# A minibinder on the helical face of YhaV

The surface covered in this run was a mostly helical face of the toxin YhaV from Azospirillaceae, with a little strand at its edge. It presented aromatic and aliphatic side chains among charged and polar ones to an 89-residue minibinder.

Target sequence: MPNSPFDTRNGWRLFTHLTFKTVYDGLVADVDHLAAKNPTDYTSHPKAKLLARINTLILEEIPADPNHKDYRQSTKLGDQYKNWFRVKFLKNRFRLFFRFDSTSKIIIYCWVNDENSLRKEGAKSDPYMVFSKMLKSGNPPGKWDDLVRQVVGSD

Starting binder: MPSIPSFENAVRIYLGSSDYSDEEIVKIVDKVADEAIERAKKKGVKEVRVLVTFKDGTAMLVTLKKLDDDSKKKLLEAVKKQLEAIRKQ

The two are predicted to dock like this:
């Protein structure tokens, strides 16, 4: 049985890989904890703003045009991963990585960095370094067919 | 053993580019919360997380631990307070 998309926007069926869900759900848990500790001011906390920005990206901006030229990266993940897309956000500190297929109208969100892996060229914690190591380990898979199998399922 | 993904149990309301009045925003949240509660009851899910992104880029996360009118009323009161705070900026 194939999995259902979490939403459909602008004709695109939207999915997340477990590598994205893990970071996203951790951020939600952090914001929930902040709300419990400081119910009046947590909404302005950087983690709450990060969560808000990620939701805007995955629900509105990326589905409006996933093939936008600004989402294309060159060889920063390595030559074998040129087909991966990403969005730069929050003053160039964050990257959200995704793949899509125009024939099937599927977008799969695969990873976003957190405060422990902010953009810093040359650093081992740099988002491109972290994500390229994840791809080399096969999680998320680098090939579209393997991504679809893990995320959408088989039928 | 796979856990139930929390991502699918959250309802996301984006208000960042809207020209809605505060009253219209409260009505939108009310309607979306009602629909989310109905879906959760149909699926046997015990709670709903509502994430609201406001015009000023702030976010509110409210977990409805009971799928009843009182929990929804608390969500609406929290939204009204945030809208008032945004107006005073």
């Amino acid at each position: 049985m194939p999995n259902s998309p979490f939403d459909t926007r602008n004709g695109w069926r939207l999915f997340t890989h477990l590598t994205f869900k893990t970071v996203y759900d951790g951020l939600v848990a952090d914001v929930d904890h902040l709300a419990a500790k400081n119910p009046t001011d947590y909404t302005s906390h950087p983690k709450a703003k990060l969560l808000a920005r990620i939701n805007t990206l995955i629900l509105e901006e990326i589905p409006a045009d996933p093939n936008h030229k600004d989402y294309r990266q060159s060889t920063k993940l390595g030559d074998q991963y040129k087909n991966w897309f990403r969005v730069k956000f929050l003053k160039n500190r964050f990257r959200l990585f995704f793949r899509f297929d125009s024939t099937s109208k599927i977008i799969i969100y695969c990873w976003v960095n957190d405060e422990n892996s902010l953009r810093k060229e040359g650093a081992k914690s740099d988002p491109y370094m972290v994500f390229s190591k994840m791809l080399k380990s096969g999680n998320p898979p680098g090939k579209w067919d393997d991504l679809v199998r893990q995320v959408v399922g088989s039928d | 053993m796979p856990s139930i993904p929390s991502f699918e149990n959250a309802v996301r309301i984006y208000l960042g580019s809207s020209d809605y009045s505060d009253e219209e925003i409260v009505k939108i949240v009310d309607k979306v919360a009602d629909e989310a509660i109905e879906r959760a009851k149909k699926k046997g899910v015990k709670e709903v997380r509502v994430l609201v992104t406001f015009k000023d880029g702030t976010a509110m996360l409210v977990t409805l631990k009971k799928l009843d009118d009182d929990s929804k009323k608390k969500l609406l009161e929290a939204v009204k307070k945030q809208l008032e705070a945004i107006r005073k900026q």

All structures and binding effects here, however plausible, are computed predictions rather than measurements.

At the start, binder Phe7 lay against target Phe6, Thr16, Phe20, Tyr24 and Ile58, while the neighboring Glu8 paired with target Lys21. Three binder strands supplied most other contacts. A script made each variant from the working design, the best so far, and always combined changes, so no outcome isolated a single one.

## The strands and the adjoining helix

The first variant, p.Leu51Thr with p.Gln82Phe, was strongly disfavored by the calculation. Binder Leu51 had touched the target's own Leu51, and binder Gln82 had rested on target Thr43. No reliable pose emerged, so any explanation is inference: threonine may have offered too little nonpolar surface.

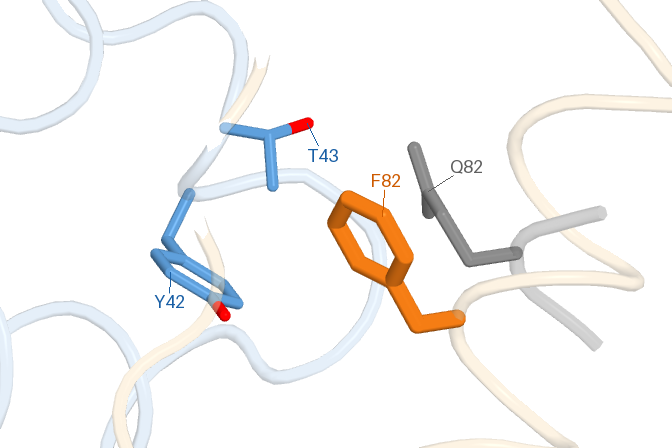
The p.Gln82Phe change near target Tyr42 and Thr43, with the old side chain gray, the new one orange and target residues blue. These views use one predicted model apiece and draw its polar contacts as dashes; only those that persist from model to model count as bonds in the text.

Combining p.Arg49Ser, p.Leu51Ala and p.Leu61Arg was also heavily disfavored, and left the binder's placement uncertain. Binder Arg49 had only grazed the target, but Leu61 had packed against target Val28, Val31 and Asp32. Putting a charge beside those valines while shortening binder Leu51 plausibly weakened the hydrophobic contact.

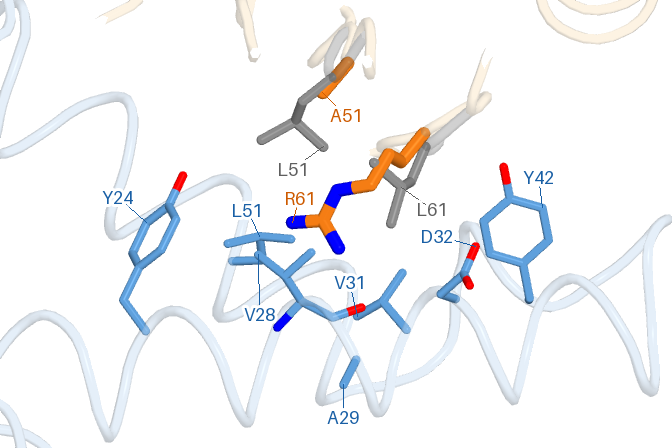
The p.Leu61Arg and p.Leu51Ala changes, laid onto the earlier pose, near target Val28, Val31, Asp32 and Leu51.

The calculation favored p.Met60Leu with p.Ala85Lys, and this became the working design. Binder position 60 skimmed target Tyr42 and Thr43 as before. Where alanine had made no steady contact, Lys85 formed a salt bridge with target Asp41 and a hydrogen bond to the Thr40 backbone. These may have outweighed the lost hydrogen bond between binder Ser6 and target Asp25.

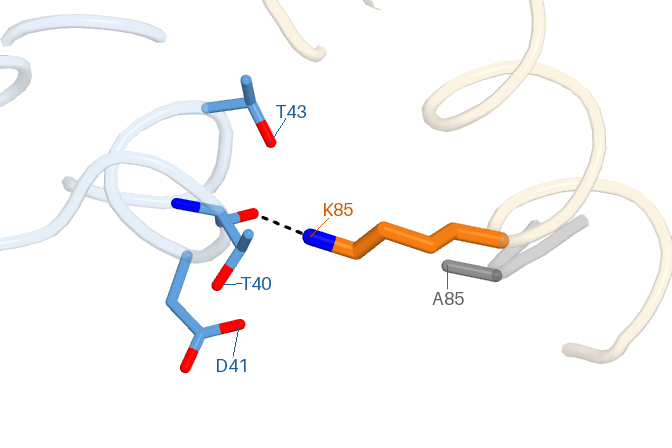
The p.Ala85Lys change beside target Thr40, Asp41 and Thr43.

## The N-terminal loop and the aromatic patch

A variant carrying p.Phe7Leu, p.Thr58Arg and p.Leu60Phe was sharply disfavored. It yielded no dependable pose. Leucine may have covered the target's aromatic patch less fully than Phe7, although the bulkier residues facing target Thr43 could also have interfered.

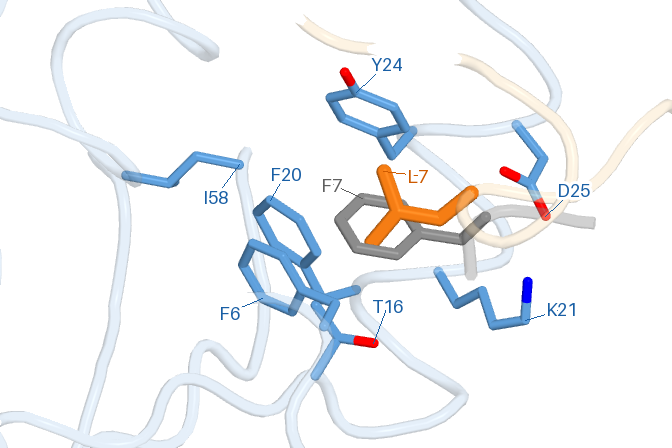
The p.Phe7Leu change among target Phe6, Thr16, Phe20 and Tyr24.

Next came p.Phe7Met, p.Gln82Ala and p.Lys85Tyr, which the calculation strongly disfavored. Again the binder could not be placed reliably. The changes removed its ring from the aromatic patch, the side chain that hydrogen-bonded to target Thr43, and the charge that paired with target Asp41.

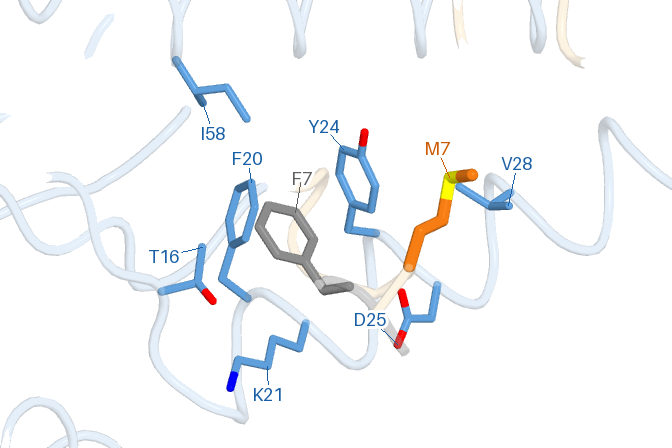
The p.Phe7Met change, laid onto the earlier pose, near target Phe20, Lys21 and Tyr24.

The combination of p.Phe7Tyr, p.Glu8Met and p.Lys85Ile was disfavored, though less severely. Binder Tyr7 hydrogen-bonded to target Thr16 but no longer packed on Phe6, Phe20 or Ile58, perhaps because its hydroxyl shifted the ring. Binder Met8 reached target Phe6 and Tyr24, yet the salt bridges to target Lys21 and Asp41 were gone.

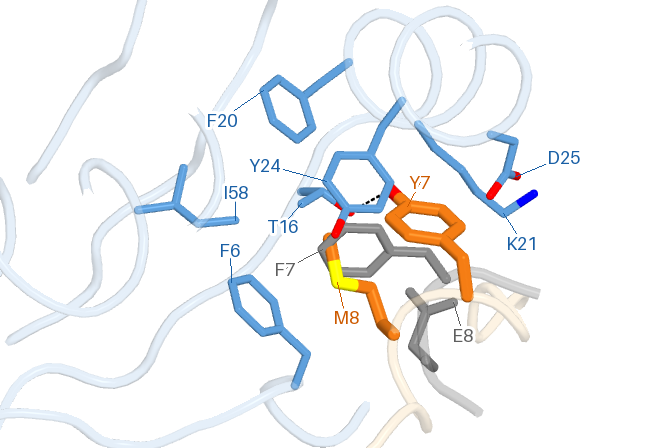
The p.Phe7Tyr and p.Glu8Met changes near target Phe6, Thr16, Lys21 and Tyr24.

## The first strand and the loop before it

With p.Tyr14His, p.Thr58Val and p.Gln82Arg, the variant was strongly favored by the calculation and became the working design. Binder His14 kept tyrosine's packing on target Thr56 and Glu60, reached Leu59 and hydrogen-bonded to Glu60. Binder Val58 stayed on target Thr43, while Arg82 had no steady partner.

Elsewhere, binder Thr63 gained a hydrogen bond to target Asp32, and the Phe7 backbone gained one to target Asp25. Hydrogen bonds to the target backbone at Thr40 and Thr43 disappeared. The binder may therefore have settled differently as a whole.

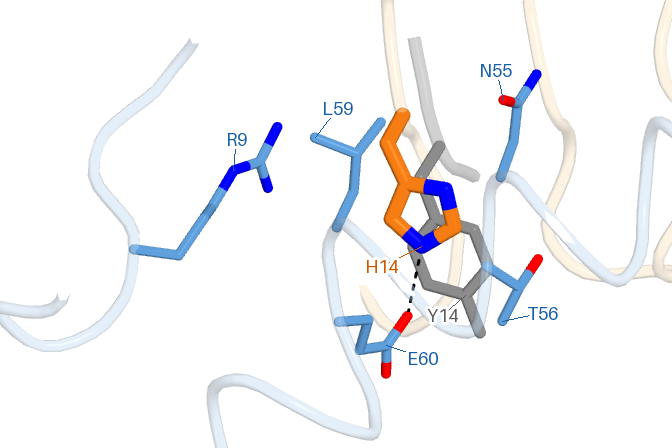
The p.Tyr14His change beside target Thr56, Leu59 and Glu60.

Together, p.Arg12Leu, p.His14Tyr and p.Asp69Glu were strongly disfavored. Binder Tyr14 reproduced histidine's contacts, and position 69 stayed clear of the target. Binder Leu12 still touched target Leu59 but lost arginine's packing and hydrogen bond with Tyr24, making it the likeliest cause. The loop also lost its bonds to target Asp25 and Lys21.

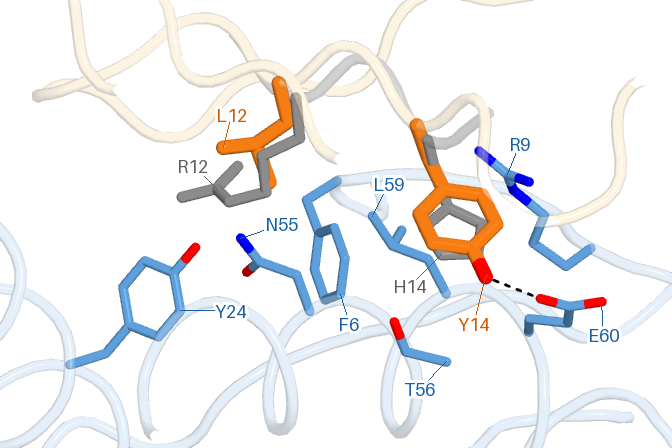
The p.His14Tyr and p.Arg12Leu changes near target Tyr24, Leu59 and Glu60.

The calculation weighed heavily against p.Ser6Lys, p.Phe7Leu and p.Arg12His. Binder Leu7 retained only target Phe6 and Tyr24, and His12 kept its bond to Tyr24 but no longer reached Leu59. New contacts, including backbone pairing between binder Lys6 and target Phe6, apparently did not compensate for the reduced packing.

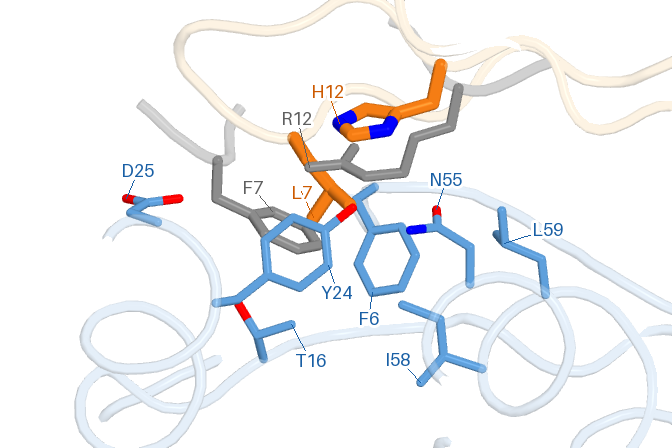
The p.Phe7Leu and p.Arg12His changes near target Phe6, Tyr24 and Leu59.

## Around target Tyr24, Asp25 and Asp32

Pairing p.Ser6Asp with p.Leu61Ile gave a strongly disfavored variant. Binder Ile61 preserved leucine's contacts and added packing on target Tyr42. Binder Asp6, however, placed a negative charge near target Asp25, which serine had merely brushed. Repulsion could explain why the loop lost its bonds to target Asp25 and Lys21.

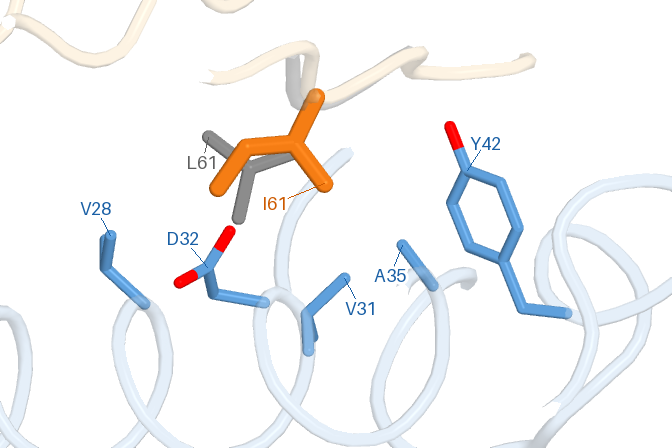
The p.Leu61Ile change beside target Val31, Asp32 and Tyr42.

The set p.Met1Gln, p.Ala10Leu and p.His14Tyr was favored by the calculation and carried forward as the working design. Binder position 1 had no steady contact either way. Leu10 reached target Tyr24, which alanine had not, plausibly sheltering more of the ring. Binder Tyr14 gave up the hydrogen bond to target Glu60 but added packing on Arg9. Binder Phe7 also regained target Phe20, while binder Leu51 and Thr53 engaged target Asn55.

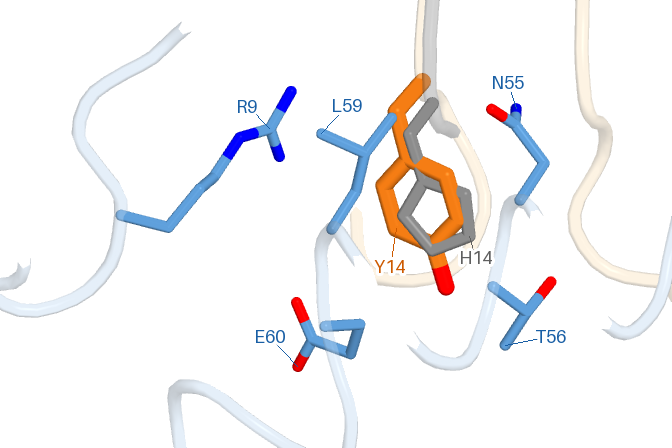
The p.His14Tyr change near target Arg9, Thr56, Leu59 and Glu60.

Introducing p.Arg49Glu and p.Thr63Glu was heavily disfavored, with no trustworthy pose. Binder Arg49 had formed a salt bridge with target Asp32, and Thr63 had hydrogen-bonded to it. Glutamates in their place would be expected to repel that aspartate.

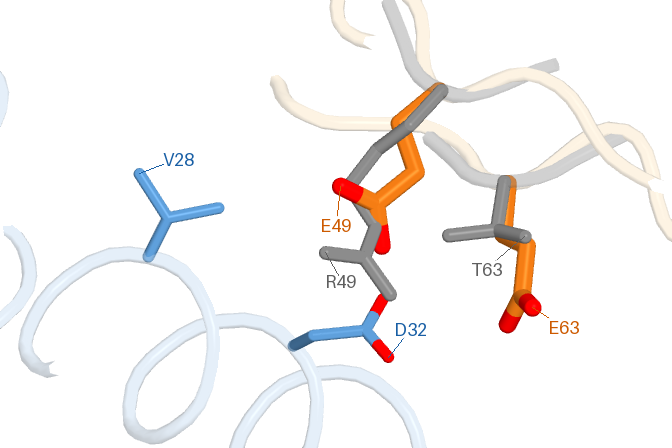
The p.Arg49Glu and p.Thr63Glu changes, laid onto the earlier pose, near target Val28 and Asp32.

The calculation strongly disfavored p.Arg12His, p.Val58Asp and p.Leu60Met. Binder Asp58 found a salt bridge with target Lys49, and position 60 remained marginal. Binder His12, though, left target Tyr24 and Leu59 for Asn55, and Leu10 also came off Tyr24. Arginine's long arm may have helped seat the adjacent loop.

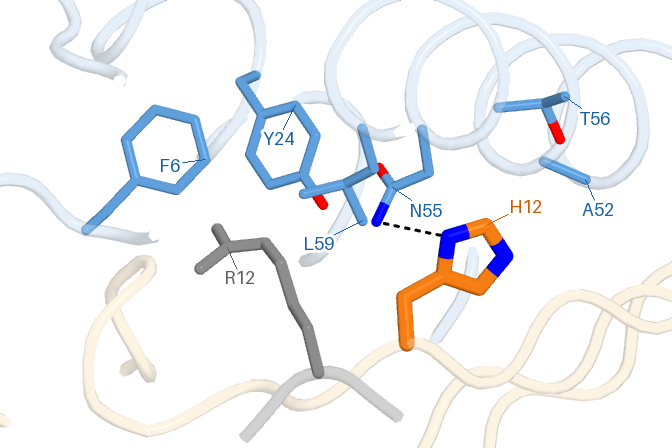
The p.Arg12His change near target Tyr24, Asn55 and Leu59.

## The loop and the second strand

A variant with p.Ser6Ala and p.Phe7Arg was likewise strongly disfavored. Binder Ala6 only grazed the target, and Arg7 held none of phenylalanine's contacts, probably because a charged group suited that largely nonpolar patch poorly. Binder Glu8 and Leu10 lost their partners too.

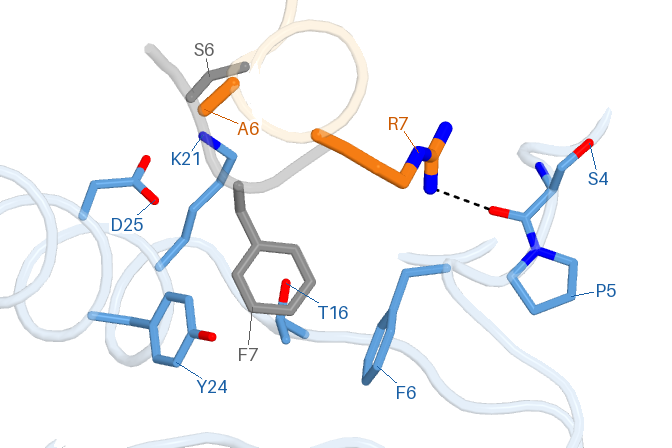
The p.Phe7Arg and p.Ser6Ala changes near target Phe6, Lys21, Tyr24 and Asp25.

For p.Pro5Leu, p.Ser6Lys and p.Leu51Ala, the calculation came out sharply against the variant. No reliable pose was found. Binder Pro5 and Ser6 had hardly met target Asp25, so lost packing on target Leu51 and Asn55 seems the likelier cause, although replacing proline could have loosened the loop.

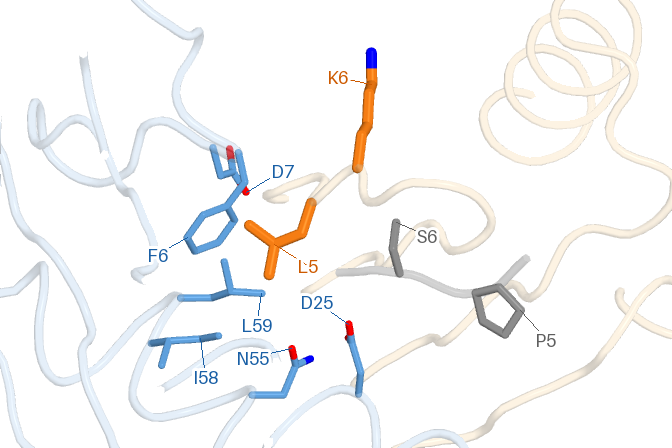
The p.Pro5Leu and p.Ser6Lys changes, laid onto the earlier pose, near target Phe6, Asp7 and Asp25.

The pair p.Leu10Ile and p.Leu51Arg was strongly disfavored and could not be placed with confidence. Isoleucine branches nearer the backbone and may have fitted target Tyr24 less well, while arginine would have brought a charge against target Leu51.

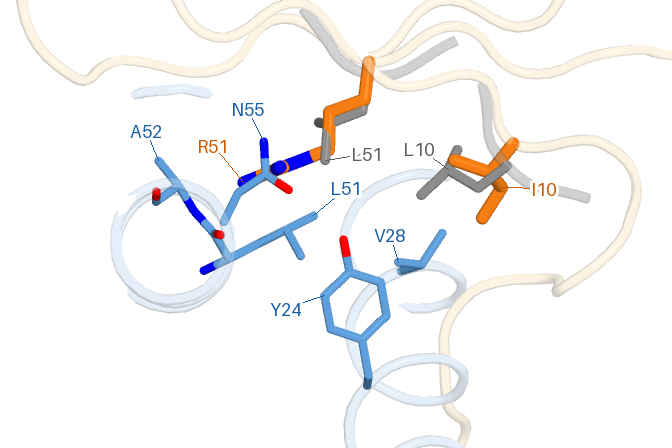
The p.Leu51Arg and p.Leu10Ile changes, laid onto the earlier pose, near target Tyr24, Leu51 and Asn55.

Combining p.Leu10Ile, p.Leu51Met and p.Leu61Asn was also strongly disfavored by the calculation, and the pose was again uncertain. The changes at binder positions 10 and 51 kept nonpolar character but altered shape, while Asn61 would have set a polar amide against target Val28 and Val31.

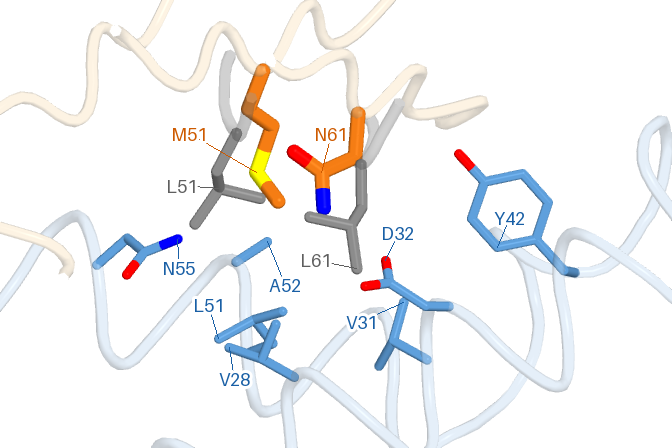
The p.Leu61Asn and p.Leu51Met changes near target Val28, Val31, Leu51 and Asn55.

## What this surface asks of a binder

The best design overall carried p.Met1Gln, p.Ala10Leu, p.Thr58Val, p.Met60Leu, p.Gln82Arg and p.Ala85Lys, with position 14 back at tyrosine. It was strongly favored over the start, and its interface was predicted with confidence.

Final binder: QPSIPSFENLVRIYLGSSDYSDEEIVKIVDKVADEAIERAKKKGVKEVRVLVTFKDGVALLVTLKKLDDDSKKKLLEAVKKRLEKIRKQ

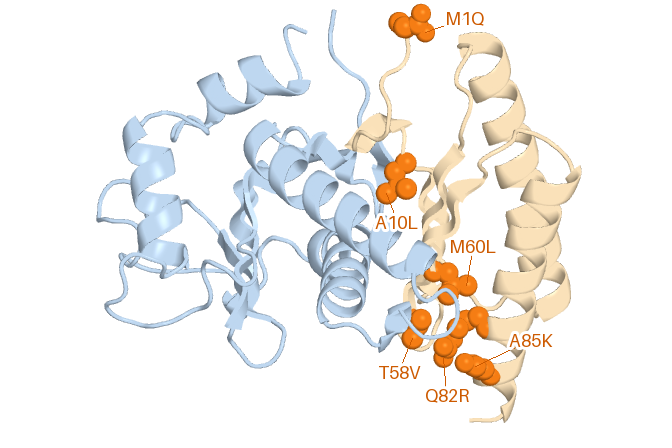
The final complex, with the target pale blue, the binder pale orange and side chains that differ from the start as orange spheres.

The predictions favor a nonpolar core of contacts: phenylalanine at binder position 7 on the aromatic patch, leucine at 10 on target Tyr24, leucine at 51 on target Leu51, and leucine at 61 on target Val28 and Val31. They also favor arginine at 12, spanning target Tyr24 and Leu59. At position 14, both tyrosine and histidine appeared in favored designs.

Around that core, they favor complementary polar partners: binder Glu8 for target Lys21, Thr53 for target Asn55, Ser17 for target Glu60, and Arg49 and Thr63 for target Asp32. With the caution that changes were never tested singly, they argue against acidic residues facing target Asp25 or Asp32, shorter side chains at binder position 12, and small, polar or charged replacements in the nonpolar core.